Side-chain substitutions in a minibinder against the protein O13629

A lysine on a helix of the target, the protein with UniProt accession O13629, offers a binder a charged tip, a long nonpolar stem and an accessible backbone. Hydrophobic and acidic residues share the site with it. The binder is a helical miniprotein of 120 residues. All structures and binding outcomes here are computed predictions, not measurements.

Target sequence: MLEAVTNPKSSLATFSKQLNGLLQAKVVVCKSVNPYFNLALENYLYENSTAKHCLLLYTNSPSVIIGRNQNPWVEANVKLCRDNFVNIIRRKSGGGTVFHDFGNLNYSVLMNREEFSHTENASIMIQALRNLGVHARLNQRHDIVLAQSQRKISGSAYKISRNRCYHHGTMLLNSDLEGVREYLRSPSTGILSKGVSSTRSPVSNTKLLKAEFIKQVISCFLLHKSHSTTTKPLSKPRASSKRLYDIEPKSVITLEQNDLLGVPSILKAVNELQSWEWTFGQTPSFKQHLESTELSVSMDISVVHGRLEKVIFSTPNATLEHELSSIPWTGLCYESGFANTFLISGIHSKEAISILKWISDSI

Starting binder sequence: SYEETVRKLEEAIREAKESGDPEELARALLYLAYALQMMGDWDEAVRMLQDAIQTARDIGDKEMQAVALAALGLAYQRLLDLQRAMDYLEQAIRVAEQTNDEQLIHLIKYLLEWVKRQLE

Computed backbone of the complex, before any changes:
Amino acid sequence: MLEAVTNPKSSLATFSKQLNGLLQAKVVVCKSVNPYFNLALENYLYENSTAKHCLLLYTNSPSVIIGRNQNPWVEANVKLCRDNFVNIIRRKSGGGTVFHDFGNLNYSVLMNREEFSHTENASIMIQALRNLGVHARLNQRHDIVLAQSQRKISGSAYKISRNRCYHHGTMLLNSDLEGVREYLRSPSTGILSKGVSSTRSPVSNTKLLKAEFIKQVISCFLLHKSHSTTTKPLSKPRASSKRLYDIEPKSVITLEQNDLLGVPSILKAVNELQSWEWTFGQTPSFKQHLESTELSVSMDISVVHGRLEKVIFSTPNATLEHELSSIPWTGLCYESGFANTFLISGIHSKEAISILKWISDSI
Amino acid sequence: SYEETVRKLEEAIREAKESGDPEELARALLYLAYALQMMGDWDEAVRMLQDAIQTARDIGDKEMQAVALAALGLAYQRLLDLQRAMDYLEQAIRVAEQTNDEQLIHLIKYLLEWVKRQLE
């Protein structure tokens, strides 16, 4: 693995030592706000970290993060996200769609499969919240909610494989809660999807300062995991008097994106996450039915891997039906404006043109 | 398949260049660009459309020039470069207005307004 631009042999040895230190770290605080890099880093640590438990903390620029098996056209306003430079990203874990911005903190605990616990990492987060005066509890859906209002402040998801797993989630600190509502409200109609649907809950901000929350999460995590080698769980901890520096100094690493520009597997994962084929092409197959009473037409679309598989028109005008069916729909990416090219690429009847415009305005 | 269509159009382009038939060259470049767009190869489609525009301009085919400019505008819209998308659609309208094809003018104006709505 080569360091980016200055690449003498001593620079390579230094980079290898830094990378090995990263893979042994118990806590990684990533300063990048690039959601593609941050998700790629999470997967890299999931696959390669040698620490028994690793905590990754990061913040993303405004992004809609959809679950592995969700339909982005059902779960989000794709057009609004595009128009406002909000990323849409498919993550590798299951579960529902979330919105990230600069006002939330993302946490990921990576561990061996035998260490997995549905509640252990949530209790660490709840203790950190309590130490800062926020009273929260875990509800029956494994969300963290404010004790008084029951409003959700953290949701999470899991990825579990043969040997490794991670538990990751979001903590709402000072997020744009109105933006959450608008970006996650799909305008699409008539979609019949086999994808996983989100269950929406009322949300709230904790109003904690991010730096203070990060400090408490790290402290609670390290103290909890340092005691995990005993056969008995610790009694309920009080506000910790131990400082971060009372724990091994190199167990906490702060990371920037430029530190890992030379890691080919991270670059490859970033490219995959950015690709249309991953974000939209991995969508479970779906169908859409659209009708226009004014134009006396209906359209049924089957979508596989984000591309049109079959398009069927129904109209009393058999000549028009045949004309529309002769258009080469199969293989075209399912996205806003896919019919626009056909408006200018051929000679069509006035009726077919009206229907092509209707398609462009409806999807 | 679109891959087979691309192969056939690439062969047609080579043949049109060898025979010196610029009308056929411009048409083949335009159809290749459409096939590339359907496959999601937007950057390559842009290159083919630029060549199609120049070839159409060289032979004075205003309708083909306008269609190629409009297609280039749509390709930039798909690349999320909305400023270039609008610039090329406006160029397409100006060229189309030099023709007598009222439907073409109307359709390109509709596409410009459609792209503008993506900014709202």
């Amino acid at each position: 693995m080569l360091e980016a631009v200055t690449n003498p042999k001593s620079s390579l040895a230094t980079f290898s030592k830094q990378l090995n230190g990263l893979l042994q770290a118990k806590v990684v605080v990533c300063k990048s706000v690039n959601p593609y890099f941050n998700l790629a880093l999470e997967n890299y640590l999931y696959e390669n970290s040698t620490a028994k438990h690793c905590l990754l903390l990061y913040t993303n620029s405004p992004s809609v993060i959809i679950g592995r098996n969700q339909n982005p056209w059902v779960e989000a306003n794709v057009k609004l996200c595009r128009d406002n430079f909000v990323n849409i990203i498919r993550r590798k874990s299951g579960g529902g769609t979330v919105f990230h911005d600069f006002g939330n903190l993302n946490y990921s605990v990576l561990m061996n499969r035998e260490e997995f616990s549905h509640t252990e990492n949530a209790s660490i987060m709840i203790q950190a919240l309590r130490n800062l005066g926020v009273h929260a509890r875990l509800n029956q859906r494994h969300d963290i909610v404010l004790a008084q209002s029951q409003r959700k402040i953290s949701g999470s998801a899991y990825k579990i494989s043969r040997n490794r797993c991670y538990h990751h989630g979001t903590m709402l600190l000072n997020s744009d809660l109105e933006g959450v509502r608008e970006y996650l409200r799909s305008p699409s109609t008539g979609i019949l999807s086999k994808g996983v649907s989100s269950t929406r809950s009322p949300v709230s901000n904790t109003k904690l300062l991010k730096a203070e929350f990060i400090k408490q999460v790290i402290s609670c995590f390290l103290l909890h995991k340092s005691h995990s080698t005993t056969t008995k769980p610790l009694s309920k901890p009080r506000a910790s008097s131990k400082r971060l520096y009372d724990i091994e100094p190199k167990s906490v690493i702060t990371l920037e994106q430029n530190d890992l520009l030379g890691v080919p597997s991270i670059l490859k994962a970033v490219n995959e996450l950015q690709s249309w084929e991953w974000t939209f092409g991995q969508t479970p197959s779906f169908k859409q039915h659209l009708e226009s009473t004014e134009l006396s037409v209906s359209m049924d679309i089957s979508v596989v891997h984000g591309r049109l598989e079959k398009v069927i028109f129904s109209t009393p005008n058999a000549t028009l039906e045949h004309e529309l069916s002769s258009i080469p729909w199969t293989g075209l990416c399912y996205e806003s404006g896919f019919a626009n090219t056909f408006l200018i690429s051929g000679i069509h009847s006035k009726e077919a043109i009206s229907i092509l415009k209707w398609i462009s305005d409806s999807i | 398949s679109y891959e087979e269509t691309v192969r056939k159009l690439e062969e047609a382009i080579r043949e049109a260049k060898e025979s010196g038939d610029p009308e056929e060259l411009a048409r083949a470049l335009l159809y290749l660009a459409y096939a590339l767009q359907m496959m999601g190869d937007w950057d390559e489609a842009v290159r083919m459309l630029q060549d199609a525009i120049q070839t159409a301009r060289d032979i004075g085919d205003k309708e083909m020039q306008a269609v190629a400019l409009a297609a280039l505008g749509l390709a930039y819209q798909r690349l999320l470069d909305l400023q270039r998308a609008m610039d090329y659609l406006e160029q397409a309208i100006r060229v189309a207005e030099q023709t007598n094809d009222e439907q073409l003018i109307h359709l390109i104006k509709y596409l410009l307004e459609w792209v503008k709505r993506q900014l709202e």

That lysine, Lys357, faces binder helix 6, while helices 2 and 4 supply most of the remaining interface. Each trial modifies the template, meaning the best design so far.

Consider asparagine in place of Arg78 and tyrosine in place of Gln118. Arg78, on helix 4, forms a salt bridge with target Glu335, and the loop residue Gln118 grazes target Lys79, Asp83 and Ser336. Relative to the template, predicted affinity is greatly lowered. The variant cannot be placed reliably on the target. Loss of the salt bridge is a plausible cause, but the bulky tyrosine may also contribute.

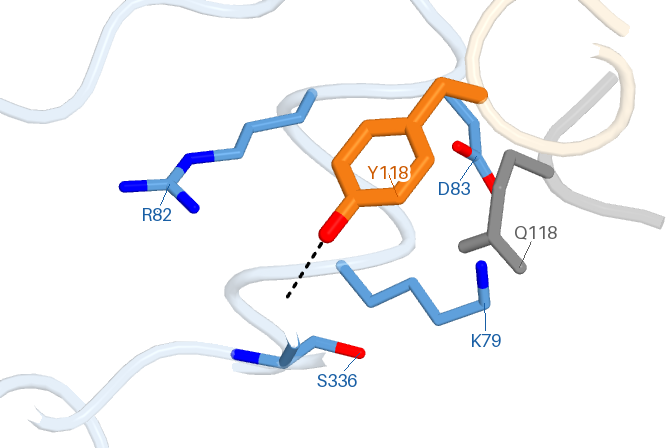
Tyrosine (new, orange) in place of Gln118 (old, gray), with target Lys79, Arg82, Asp83 and Ser336 in blue. These views use one predicted model apiece and draw its polar contacts as dashes; the text goes by what most predictions agree on, which may be fewer bonds.

The next trial puts asparagine in place of Gln37, methionine in place of Ala70 and phenylalanine in place of Leu107. Gln37 and Ala70 lightly touch target Thr341 and Ile344, respectively, and Leu107 rests against target Leu343. The combination is predicted to be strongly unfavorable for binding. No dependable bound arrangement emerges. Larger side chains at 70 and 107 may crowd the target helix, though no single substitution can be blamed.

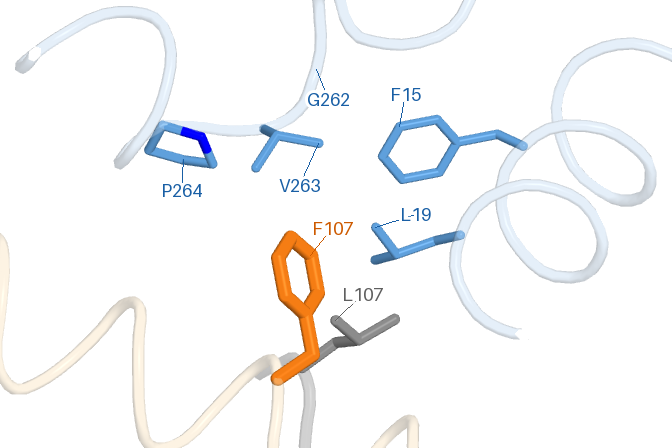
Phenylalanine in place of Leu107, with the old binder laid onto the new pose and target Phe15, Leu19, Gly262, Val263 and Pro264 drawn.

Here isoleucine in place of Trp42 and asparagine in place of Gln118 are examined. Trp42, on helix 3, brushes target Glu335, and Gln118 only skims Lys79, Asp83 and Ser336. Predicted binding is greatly enhanced, and this variant becomes the template. Asn118 lies against target Leu80 and Asp83 and hydrogen bonds to the latter, Ile42 makes no stable contact, and binder Trp114 now meets target Lys79. The shorter amide may fit better beside Asp83, but removing the tryptophan could matter too.

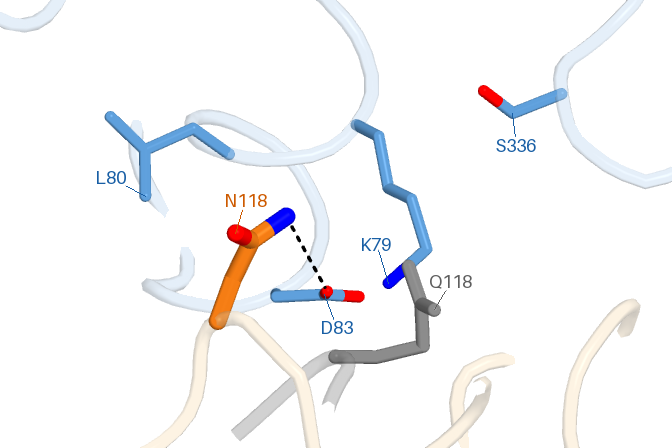
Asparagine in place of Gln118, with target Lys79, Leu80, Asp83 and Ser336.

Consider tryptophan in place of Met39, a helix 2 residue that just reaches target Arg307. Computed affinity is neither appreciably raised nor lowered, so the template stands. Trp39 packs against target Arg307 and Gly331, and its backbone hydrogen bonds to Arg307. Contacts lost by binder Tyr2, Tyr34 and Tyr110 may offset these gains.

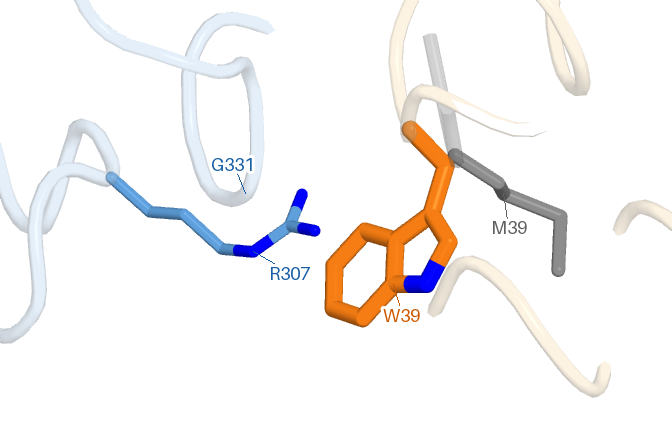
Tryptophan in place of Met39, with target Arg307 and Gly331.

Arginine in place of Asn118 replaces the amide that sits against target Leu80 and Asp83. It is predicted to be neutral for binding and is not kept. Arg118 lies along target Lys79 and Asp83 and hydrogen bonds to Ser336. Its positive charge comes close to that of Lys79, which may cancel any benefit.

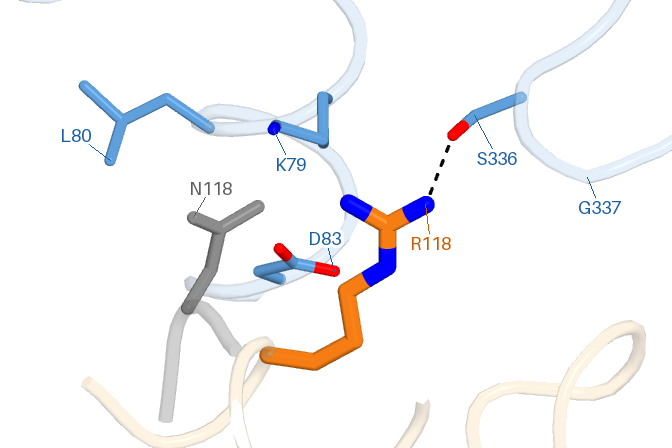
Arginine in place of Asn118, with target Lys79, Leu80, Asp83, Ser336 and Gly337.

Here glutamine in place of His106 is examined, at a helix 6 position that hydrogen bonds to target Lys357. Modelled binding is essentially unaffected, and the template is unchanged. Gln106 finds no lasting partner on the target, suggesting that the histidine's hydrogen bond contributes little.

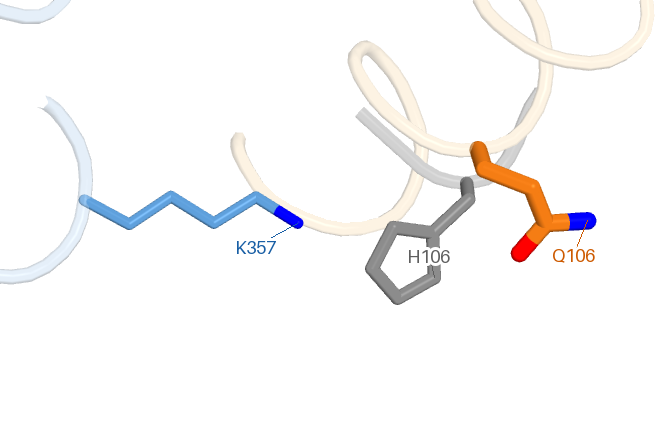
Glutamine in place of His106, with target Lys357.

Consider glutamate in place of His106, again replacing the hydrogen-bond partner of target Lys357. Predicted affinity is raised, and Glu106 enters the template. It holds no persistent contact in this model, so direct contacts do not explain the gain. Because the similarly sized but uncharged glutamine makes no difference, electrostatic attraction to the lysine is a reasonable inference.

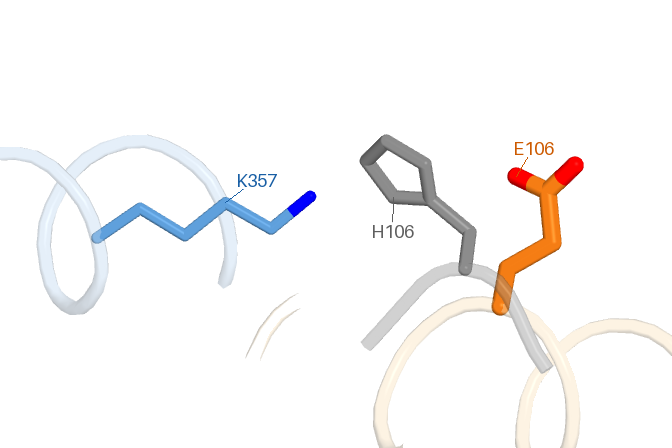
Glutamate in place of His106, with target Lys357.

Histidine in place of Met38 is paired with asparagine in place of Arg117. Met38, on helix 2, nestles against target Leu332, Thr341 and Phe342, while Arg117, on helix 6, forms a salt bridge with target Asp361. The pair is computed to be neutral for binding and is set aside. His38 still touches Leu332 and Phe342, and hydrogen bonds to Thr341 and, backbone to backbone, to target Cys333. Asn117 merely grazes target Lys79. Either the salt bridge is dispensable or the new contacts compensate for it.

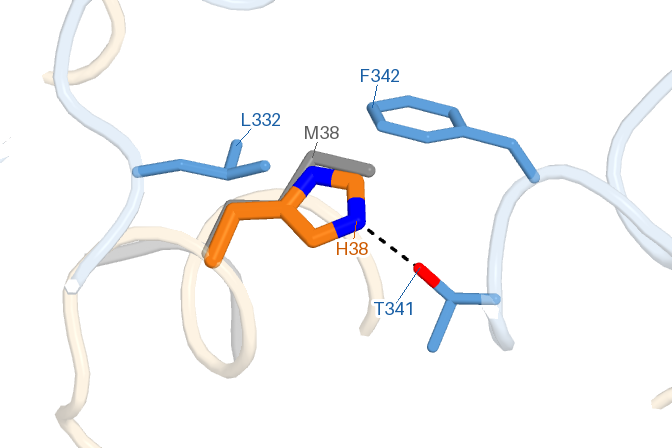
Histidine in place of Met38, with target Leu332, Thr341 and Phe342.

Here alanine in place of binder Leu80, a loop residue resting on target Arg82, is examined. Predicted binding is largely unaffected, and the template keeps its leucine. Ala80 still reaches Arg82, so the larger side chain appears to add little.

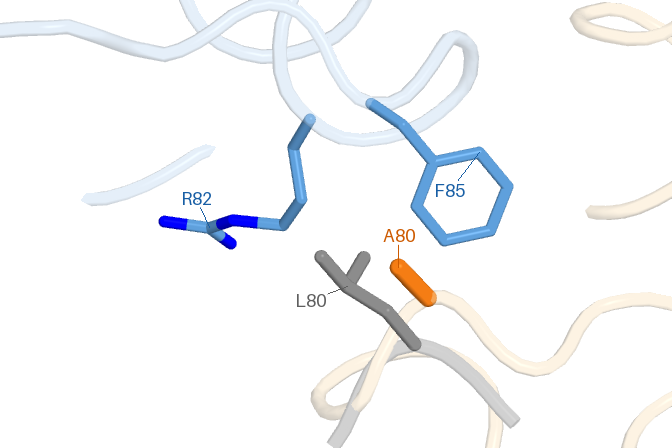
Alanine in place of binder Leu80, with target Arg82 and Phe85.

Consider serine in place of binder Leu80 together with arginine in place of Tyr110. The leucine touches target Arg82. Tyr110, on helix 6, lies against target Leu343 and Lys357 and hydrogen bonds to Asp361 and the Lys357 backbone. Expected affinity is lowered, and the template stands. Arg110 retains the Lys357 contacts and forms a salt bridge with Asp361, but leaves Leu343. Ser80 only skims the target, and binder Arg78 loses its salt bridge. A new charge pair may be a poor exchange for aromatic packing, although the serine's effect cannot be separated.

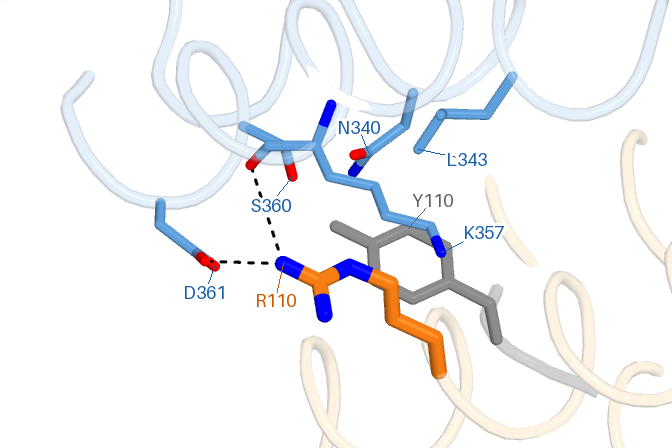
Arginine in place of Tyr110, with target Asn340, Leu343, Lys357, Ser360 and Asp361.

Phenylalanine in place of Tyr34 is combined with glycine in place of binder Leu80. Tyr34, on helix 2, contacts target Thr341 and Ser345, and the leucine contacts target Arg82. The pair is predicted to be favorable for binding, and both are carried forward. Phe34 keeps the tyrosine's partners and adds target Ile344, while Gly80 scarcely meets target Arg82 and Phe85. A ring without the hydroxyl may suit the nonpolar isoleucine, or glycine may relax the loop; the trial does not distinguish these effects.

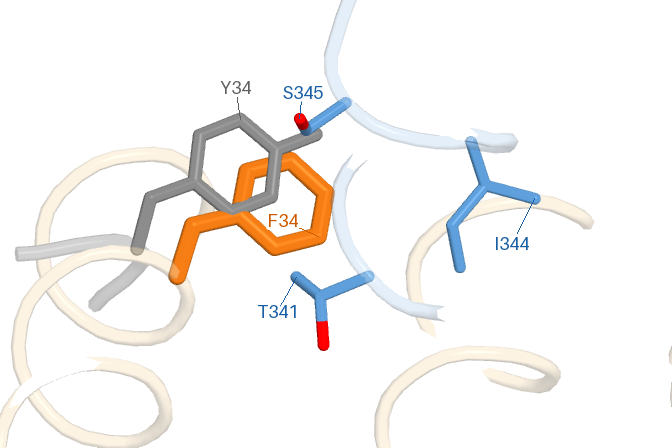
Phenylalanine in place of Tyr34, with target Thr341, Ile344 and Ser345.

Here glutamate in place of Met39, lysine in place of Leu82 and asparagine in place of Val115 are examined. In the current template, the Met39 backbone hydrogen bonds to target Arg307, Leu82 leans on target Asp83, and Val115 brushes target Lys79 and Asp83. Computed binding is about the same, and none is retained. Glu39 and Lys82 form salt bridges with Arg307 and Asp83, respectively, while Asn115 stays marginal. Repulsion between binder Lys82 and target Lys79, along with hydrogen bonds lost by binder Tyr2 and Met38, may balance the gains.

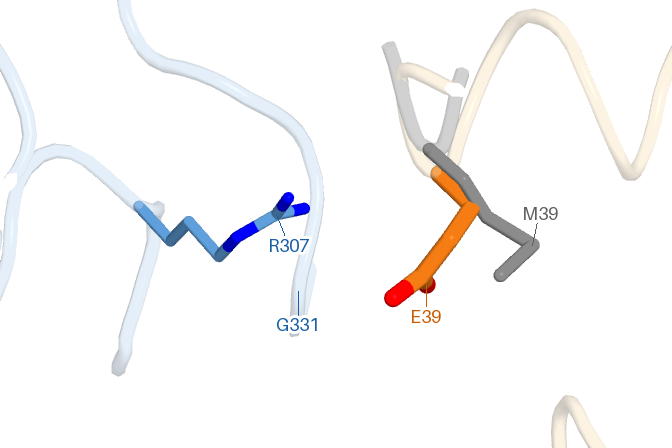
Glutamate in place of Met39, with target Arg307 and Gly331.

Consider asparagine in place of Met39, glycine in place of Tyr110 and histidine in place of Arg117. Met39 meets target Arg307 through its backbone, Tyr110 engages target Leu343, Lys357 and Asp361, and Arg117 pairs with Asp361. Predicted affinity is sharply lowered, and the variant is dropped. Asn39 adds a hydrogen bond to Arg307, but neither Gly110 nor His117 stays in contact with the target. Losing the tyrosine probably matters, and glycine tends to destabilize helices, though the other substitutions may share the cost.

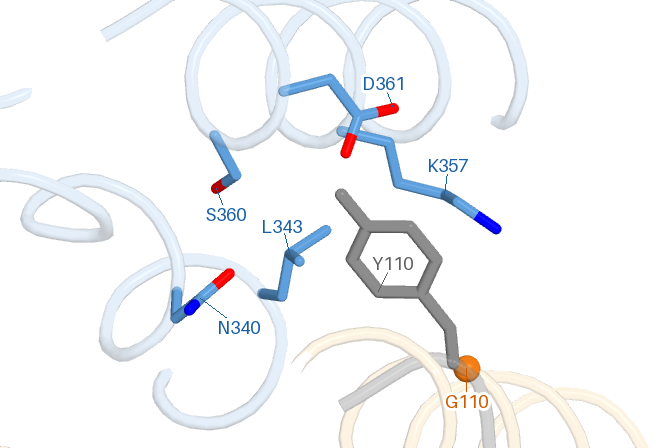
Glycine in place of Tyr110, with target Asn340, Leu343, Lys357, Ser360 and Asp361.

Leucine in place of Phe34 replaces the ring lying across target Thr341, Ile344 and Ser345. It is modelled as neutral for binding, and phenylalanine stays. Leu34 contacts only Thr341, which suggests that neither the ring nor its reach to Ile344 is essential.

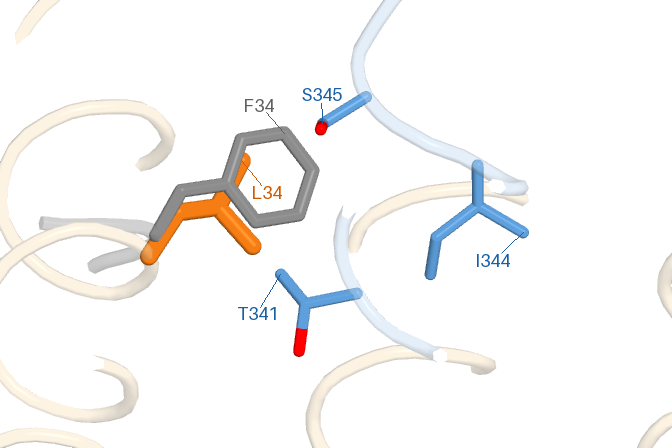
Leucine in place of Phe34, with target Thr341, Ile344 and Ser345.

The best design overall carries Phe34, Ile42, Gly80, Glu106 and Asn118, and is predicted to bind far better than the starting binder. Its interface is modelled with confidence and shows Glu106 in a salt bridge with target Lys357.

Final binder sequence: SYEETVRKLEEAIREAKESGDPEELARALLYLAFALQMMGDIDEAVRMLQDAIQTARDIGDKEMQAVALAALGLAYQRLGDLQRAMDYLEQAIRVAEQTNDEQLIELIKYLLEWVKRNLE

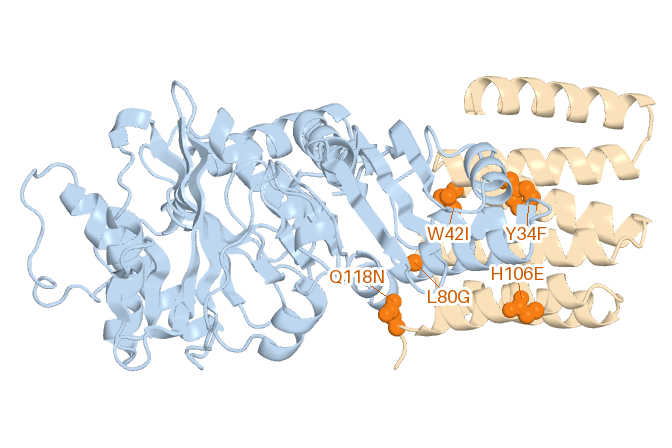
The whole final complex, with the target in pale blue, the binder in pale orange and the side chains that differ from the start as orange spheres.

The predictions favor a nonpolar binder face against the target helix running from Asn340 to Ser345, supplied by Phe34, Met38, Leu74, Leu107, Tyr110 and Leu111, with Trp114 packing nearby. Tyrosine suits position 110, apparently because it combines packing with hydrogen bonding, whereas position 34 accepts phenylalanine or leucine. Around this face they favor complementary polar groups: an acid at 106 for target Lys357, arginine at 78 for target Glu335, and asparagine or arginine at 118 beside target Asp83. Isoleucine at 42 and glycine at 80 belong to favorable pairs but are not tested alone.

The predictions disfavor combinations that remove Tyr110 or Arg78, or that enlarge positions 70 and 107 together. Added bulk at binder position 39 and added salt bridges at 39 and 82 bring no expected gain in the variants examined, so a new contact is best weighed against the contacts it displaces and the charges around it.